Antibody Fv designs against a bacterial transcriptional activator domain-containing protein

Target, from Paenibacillaceae (possibly one domain of the full protein): MGGNAVLAAGSLQRILAIAPESETDGRELIKLHLEAGNRNEALRVYWQLEQFIRDELGVAMEEETVRLYQQMRHQG

Starting Fv: VH: QVQLVQSGAEVKKPGASVKVSCKASGYTFTKYDMHWVRQAPGQGLEWMGYIYHVSGLTEYNQKFKDRVTMTRDTSTSTVYMELSSLRSEDTAVYYCARFLHKPGSSDYWGQGTLVTVSS VL: DVVMTQSPLSLPVTLGQPASISCRSSQSLLDSNVNPYLHWFQQRPGQSPRRLIYKVSNRASGVPDRFSGSGSGTDFTLKISRVEAEDVGVYYCSQELFYPLTFGGGTKVEIK

The site is largely helical. One side presents W47, Q51, R54 and D55, followed by a loop from G58 to M61, and faces mostly the heavy chain. A helix carrying E63, V66, R67 and Q70 lies under CDR-H2, while CDR-L3 meets R39 and the C-terminal stretch of R73, H74 and Q75. CDR-L1 reaches N40 and W47. All structures and effects described here are predictions from models, and none has been checked by experiment.

Residues are numbered sequentially along each chain, with no antibody numbering scheme. Antibody residues are marked heavy-chain or light-chain. Each design is compared with the template, meaning the best sequence up to that point, which at first is the starting Fv.

Design 1. Heavy-chain E59N is expected to hurt. In the template, this CDR-H2 glutamate hydrogen bonds to target H74. With asparagine, the model cannot settle on a reliable binding pose, so there are no new contacts to read. Asparagine is shorter and uncharged, and may be unable to serve as the same partner for the histidine. The template keeps its glutamate.

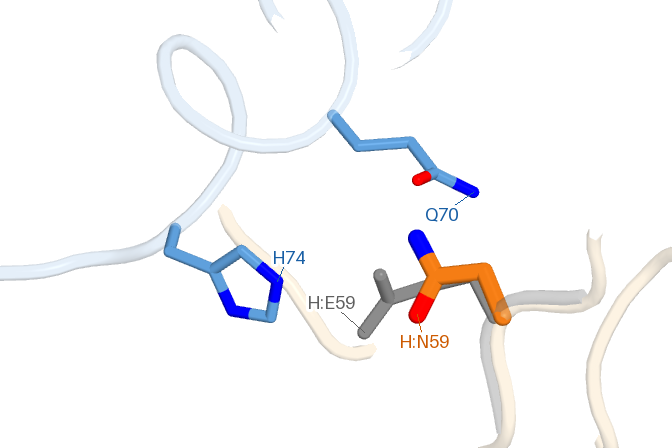
Heavy-chain E59N, laid onto the template's pose near target Q70 and H74, with the old side chain in gray, the new one in orange and target residues in blue. Throughout, dashed lines are the polar contacts of just the one model drawn; only those that persist from model to model count as bonds in the text.

Design 2. Light-chain F98W is expected to help. The CDR-L3 phenylalanine rests against target R39 and Q75, and tryptophan keeps both while extending to R73 and H74. Its larger ring system probably covers more of this patch, where arginine and histidine side chains offer good partners for an aromatic face. Nearby, light-chain Q27 gains a hydrogen bond to target Q75 and light-chain Y99 gains one to R73, although light-chain D31 loses its backbone bond to N40. This design becomes the template.

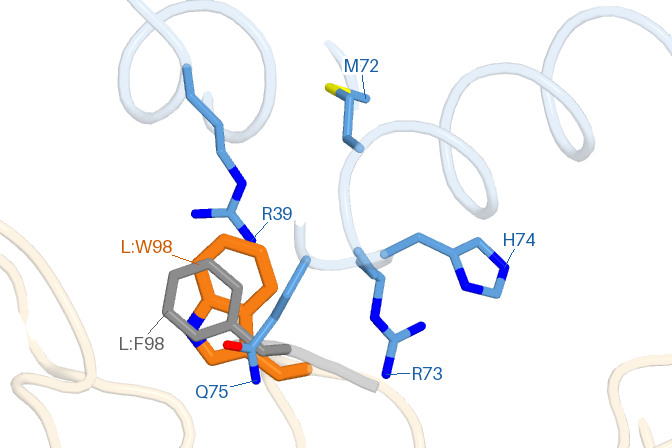
Light-chain F98W with target R39, M72, R73, H74 and Q75.

Design 3. Heavy-chain K31Y is expected to make little difference. The CDR-H1 lysine lies along target R54 and G58 and hydrogen bonds to the R54 backbone. Tyrosine gives these up and leans on A60 instead, while light-chain L97 loses contact with target R39. The new ring contact may roughly compensate for what is lost. The substitution is not kept.

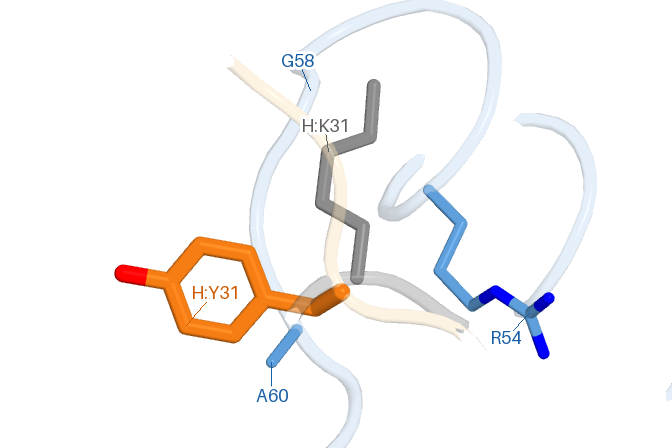
Heavy-chain K31Y with target R54, G58 and A60.

Design 4. Heavy-chain T30K + L57V is expected to leave binding about where it is. Position 30 only grazes target A60, whether threonine or lysine. In CDR-H2, the leucine covers target V66, R67 and Q70, whereas the shorter valine sits against E63 and R67. Heavy-chain Y52 gains contact with target M61, and light-chain L97 loses R39. A smaller aliphatic residue seems tolerable on this helix, though the pair leaves each substitution's own effect uncertain. Neither is carried forward.

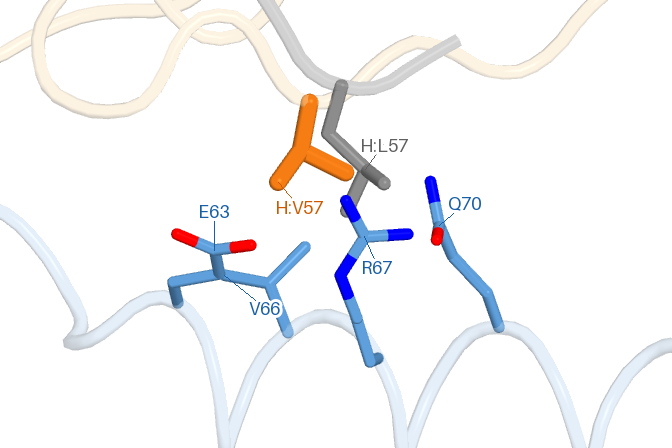
Heavy-chain L57V with target E63, V66, R67 and Q70.

Design 5. Light-chain W98T is expected to hurt. Threonine hydrogen bonds to target R39 and still touches Q75, but it does not reach R73 or H74 as tryptophan does. The hydrogen bonds from light-chain Q27 to target Q75, light-chain Y37 to W47 and light-chain Y99 to R73 also disappear. A small polar side chain apparently cannot replace the broad ring, even when it finds a bond of its own. The tryptophan stays.

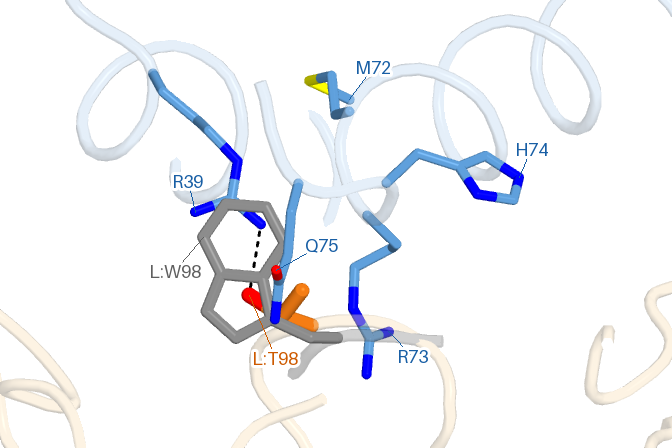
Light-chain W98T with target R39, M72, R73, H74 and Q75.

Design 6. For heavy-chain Y32W + light-chain Q27H, no real change is expected. The heavy-chain tryptophan lies against target R54, which the tyrosine only brushes, but the light-chain histidine drops the glutamine's hydrogen bond to Q75 and finds no lasting partner. Light-chain Y37 also loses its bond to target W47, and light-chain L97 its contact with R39. Gains and losses may cancel, or both may be minor. The template is unchanged.

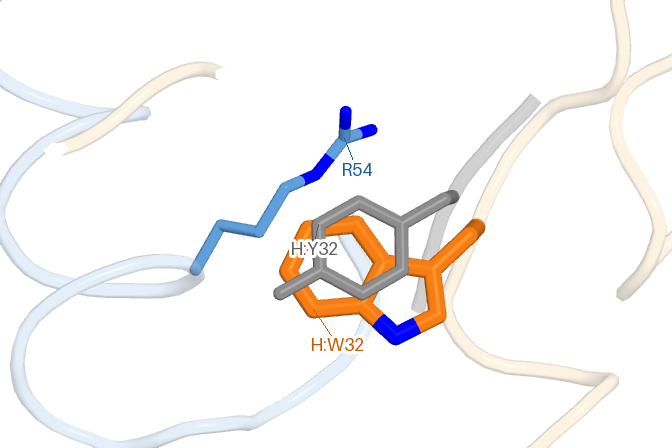
Heavy-chain Y32W with target R54.

Design 7. Heavy-chain T58S is expected to hurt. The threonine hydrogen bonds to target Q70 through its backbone, and with serine only a glancing contact remains. Since the bond does not involve the side chain, the effect is probably indirect: a beta-branched residue may hold this part of CDR-H2 in the shape needed. Heavy-chain L57 and E59 gain some packing against target E63 and H74 respectively, while light-chain L97 loses R39. The threonine is retained.

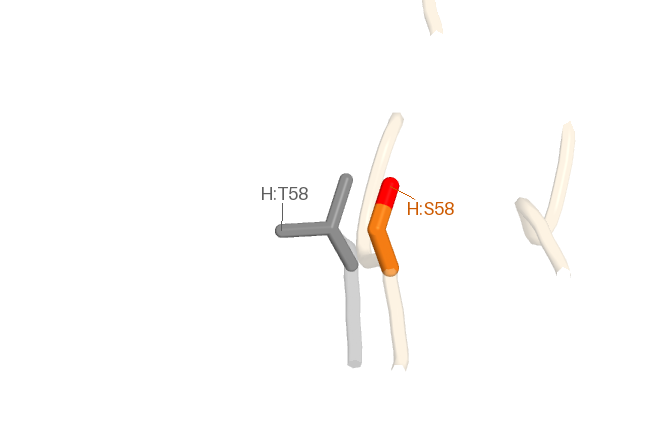
Heavy-chain T58S, with no target residue close enough to be drawn.

Design 8. Light-chain W98G is expected to hurt badly. Glycine removes the whole side chain that spans target R39, R73, H74 and Q75, and the complex no longer has a dependable predicted arrangement. It may also loosen CDR-L3. Together with the phenylalanine and threonine results, this suggests that the position rewards a large aromatic surface. The design is discarded.

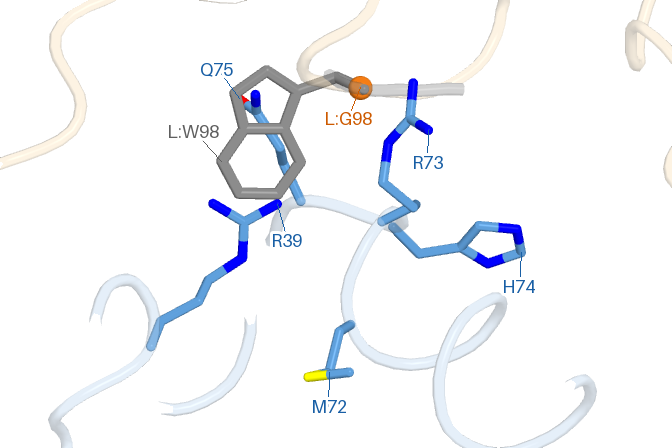
Light-chain W98G with target R39, M72, R73, H74 and Q75.

Design 9. The substitution heavy-chain L57Q is expected to hurt. Glutamine touches target E63 and V66 but leaves R67 and Q70, which the leucine covers. Heavy-chain T58 loses its backbone bond to target Q70 and light-chain Y37 its bond to W47, although heavy-chain E59 packs more closely against H74. The surface here is likely formed by V66 and the carbon portions of its long neighbours, which would suit a hydrocarbon better than an amide. Leucine stays in the template.

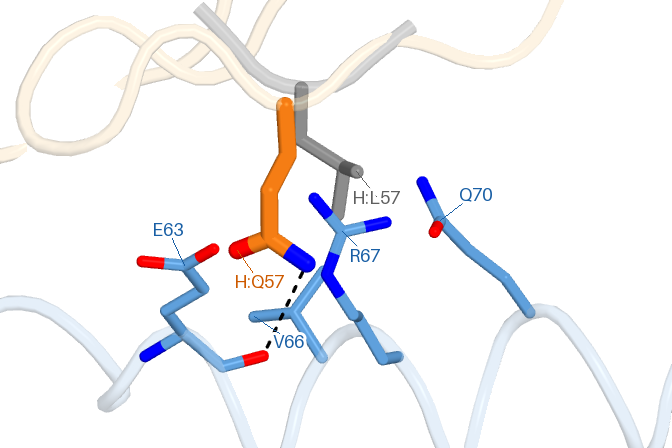
Heavy-chain L57Q with target E63, V66, R67 and Q70.

Design 10. Heavy-chain K102H is expected to be neutral. The CDR-H3 lysine rests against target D55, and histidine keeps that contact while adding a hydrogen bond to it. The added bond brings no evident benefit, perhaps because it is offset by giving up a full positive charge beside an aspartate. The lysine remains.

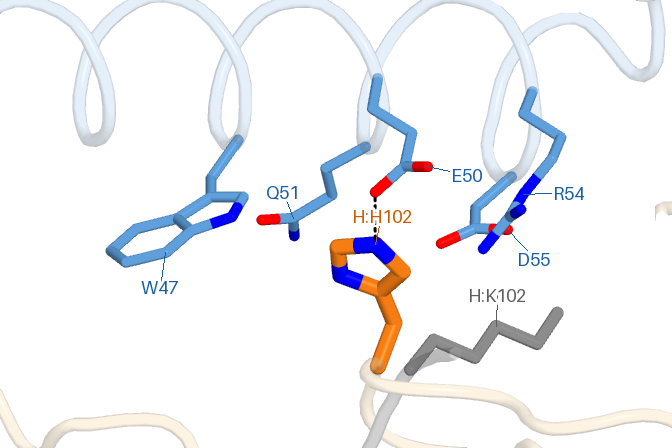
Heavy-chain K102H with target W47, E50, Q51, R54 and D55.

Design 11. Heavy-chain L57H is expected to hurt a great deal. Where leucine fits against target V66, R67 and Q70, histidine leaves the model without a trustworthy pose. The cause cannot be seen directly, but a rigid polar ring may fit this helix face poorly. That reading agrees with glutamine faring worse and the valine-containing design holding level. The substitution is dropped.

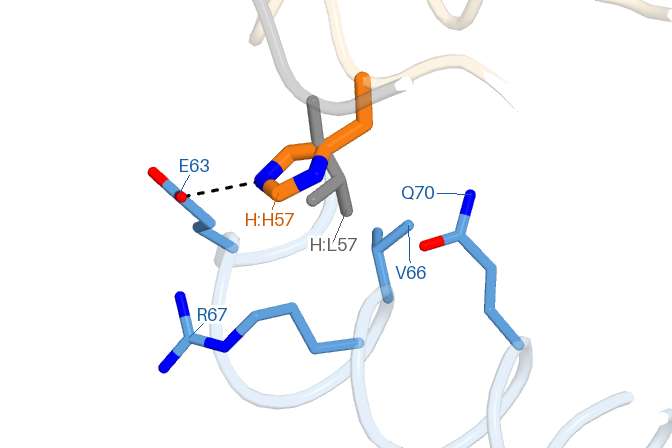
Heavy-chain L57H with target E63, V66, R67 and Q70.

Design 12. Heavy-chain K31N is expected to help. Asparagine gives up the lysine's packing against target R54 and G58 and its bond to the R54 backbone, and hydrogen bonds to the G58 backbone instead. A glycine leaves its main chain accessible, so a short amide may suit this loop. Removing a positive charge near R54 could contribute, but the equally uncharged tyrosine brings no gain, which makes the new bond the likelier explanation. This design is the new template.

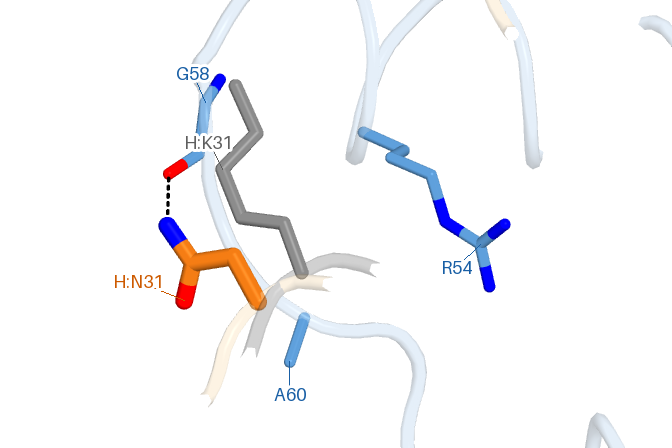
Heavy-chain K31N with target R54, G58 and A60.

Design 13. Heavy-chain N31R + L100E is expected to help. Arginine keeps the hydrogen bond to the target G58 backbone and adds packing against R54 and G58. In CDR-H3, the leucine has no consistent contact with the target, whereas glutamate forms a salt bridge with R54. The neighbouring residues shift too: heavy-chain H101 now lies against target W47 and makes a backbone bond to Q51, and heavy-chain K102 trades its packing on D55 for Q51. Heavy-chain S55 loses contact with target E63. The glutamate may both anchor CDR-H3 and balance the nearby positive charges, but the gain can only be credited to the pair. Both substitutions enter the template.

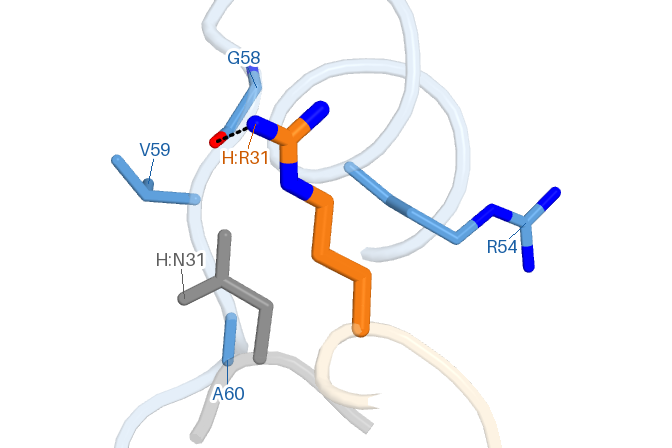
Heavy-chain N31R with target R54, G58, V59 and A60.

Design 14. Light-chain Y99G is expected to hurt severely. The CDR-L3 tyrosine lies against target Q70, R73 and H74 and hydrogen bonds to R73, in addition to a bond between the two backbones. Glycine retains only the backbone bond. Heavy-chain T58 and H101 also lose their backbone bonds to target Q70 and Q51, and the packing gained by heavy-chain Y52 and light-chain V34 does not compensate. The ring seems to support the wider interface as well as its own patch. The tyrosine is kept.

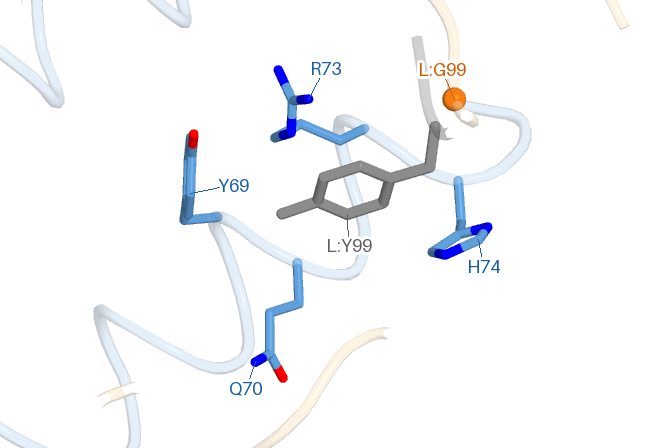
Light-chain Y99G with target Y69, Q70, R73 and H74.

Design 15. Heavy-chain E100G + light-chain W98F is also expected to hurt badly. Glycine removes the salt bridge to target R54, and heavy-chain H101 loses its backbone bond to Q51. Phenylalanine still meets target R39 and Q75 but falls short of R73 and H74. Light-chain V34 and L97 pick up contacts with target N40. Design 2 shows phenylalanine to be the poorer choice in an earlier template, and the lost salt bridge plausibly adds to the damage, though its share is unknown. Neither substitution is kept.

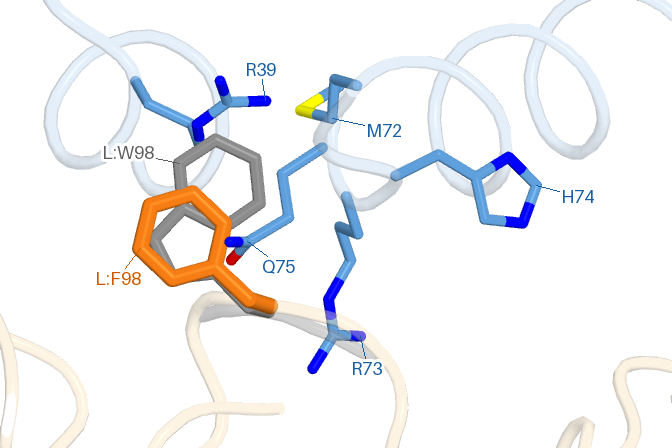
Light-chain W98F with target R39, M72, R73, H74 and Q75.

Design 16. Heavy-chain R31H + Y50H is expected to hurt. At position 31, histidine preserves the bond to the target G58 backbone but moves its packing from R54 and G58 to V59 and A60. At position 50, the shorter histidine loses the tyrosine's hydrogen bond to target Q70 and only skims Q70 and R73. Other CDR-H2 contacts go with it: heavy-chain Y52 to the target M61 backbone, heavy-chain V54 to A60 and heavy-chain T58 to Q70. New contacts appear at target E63 and N40. CDR-H2 appears to sit less well, and either substitution could be responsible. The template stands.

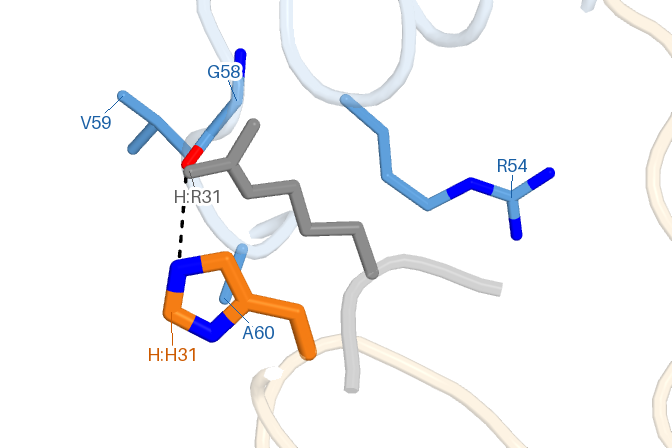
Heavy-chain R31H with target R54, G58, V59 and A60.

Design 17. Heavy-chain H101L is expected to hurt. The histidine lies against target W47 and makes a backbone bond to Q51, while leucine holds no stable contact at all. Heavy-chain K102 also leaves target Q51, and light-chain L29 loses a backbone bond to N40, despite gains for CDR-H2 at M61 and E63. A flat polar ring may suit the edge of W47 and keep the loop in place in a way that hydrophobic bulk does not. The histidine stays.

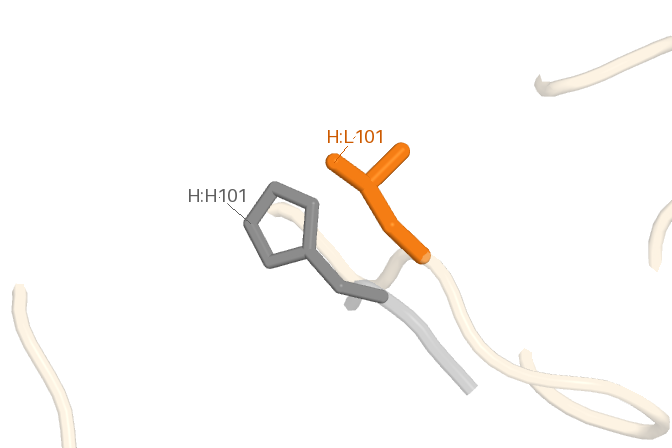
Heavy-chain H101L, with the old binder laid onto the new pose and no target residue close enough to be drawn.

Design 18. Heavy-chain K102H, made in the current template, is expected to hurt. Here the lysine touches target Q51 and forms a salt bridge with D55, although it sits close to the positive R54. Histidine keeps Q51, reaches W47 and hydrogen bonds to E50, but loses the salt bridge. Backbone bonds from heavy-chain H101 to target Q51 and light-chain L29 to N40 also go, while heavy-chain R31 and Y52 gain packing along the V59 to M61 loop. The same substitution is neutral in design 10, where lysine has no salt bridge to lose, so its cost probably depends on how CDR-H3 is seated. It is not adopted.

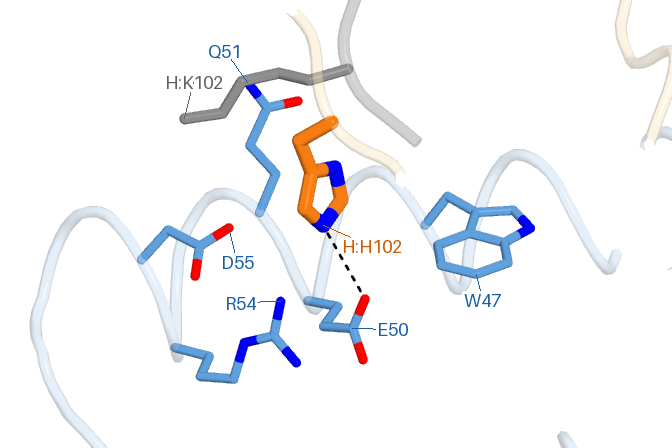
Heavy-chain K102H with target W47, E50, Q51, R54 and D55.

The best sequence overall is design 13, which differs from the start by heavy-chain K31R + L100E and light-chain F98W. It is predicted to bind much better than the starting Fv, with moderate confidence in the modelled interface.

Final Fv: VH: QVQLVQSGAEVKKPGASVKVSCKASGYTFTRYDMHWVRQAPGQGLEWMGYIYHVSGLTEYNQKFKDRVTMTRDTSTSTVYMELSSLRSEDTAVYYCARFEHKPGSSDYWGQGTLVTVSS VL: DVVMTQSPLSLPVTLGQPASISCRSSQSLLDSNVNPYLHWFQQRPGQSPRRLIYKVSNRASGVPDRFSGSGSGTDFTLKISRVEAEDVGVYYCSQELWYPLTFGGGTKVEIK

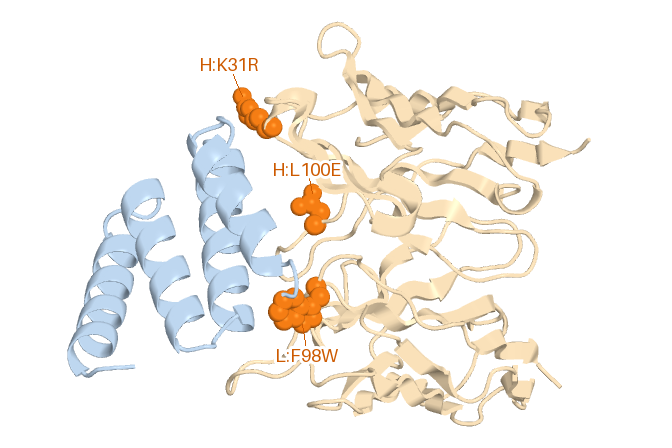
The whole final complex, with the target in pale blue, the binder in pale orange and the side chains that differ from the start as orange spheres.

For this target, the predictions favor large aromatic side chains over the patch formed by R39, Q70, R73, H74 and Q75, specifically tryptophan at light-chain 98 and tyrosine at light-chain 99. Along the V66 to Q70 helix face, they favor an aliphatic residue at heavy-chain 57 and threonine at heavy-chain 58, with glutamate at heavy-chain 59 to meet H74. Tyrosine at heavy-chain 50 is also worth keeping for its bond to Q70, though it is only varied in a pair.

Around target R54, D55 and G58, the predictions favor matched charges and backbone hydrogen bonds. Heavy-chain 31 does best with a donor to the G58 backbone, either asparagine or arginine together with a heavy-chain E100 that bridges to R54. In that setting, histidine at heavy-chain 101 serves target W47 and Q51, and lysine at heavy-chain 102 pairs with D55. The changes to avoid are shrinking the CDR-L3 rings, placing polar side chains at heavy-chain 57, trimming heavy-chain 58 or 59, and giving up the CDR-H3 salt bridges or the ring beside W47.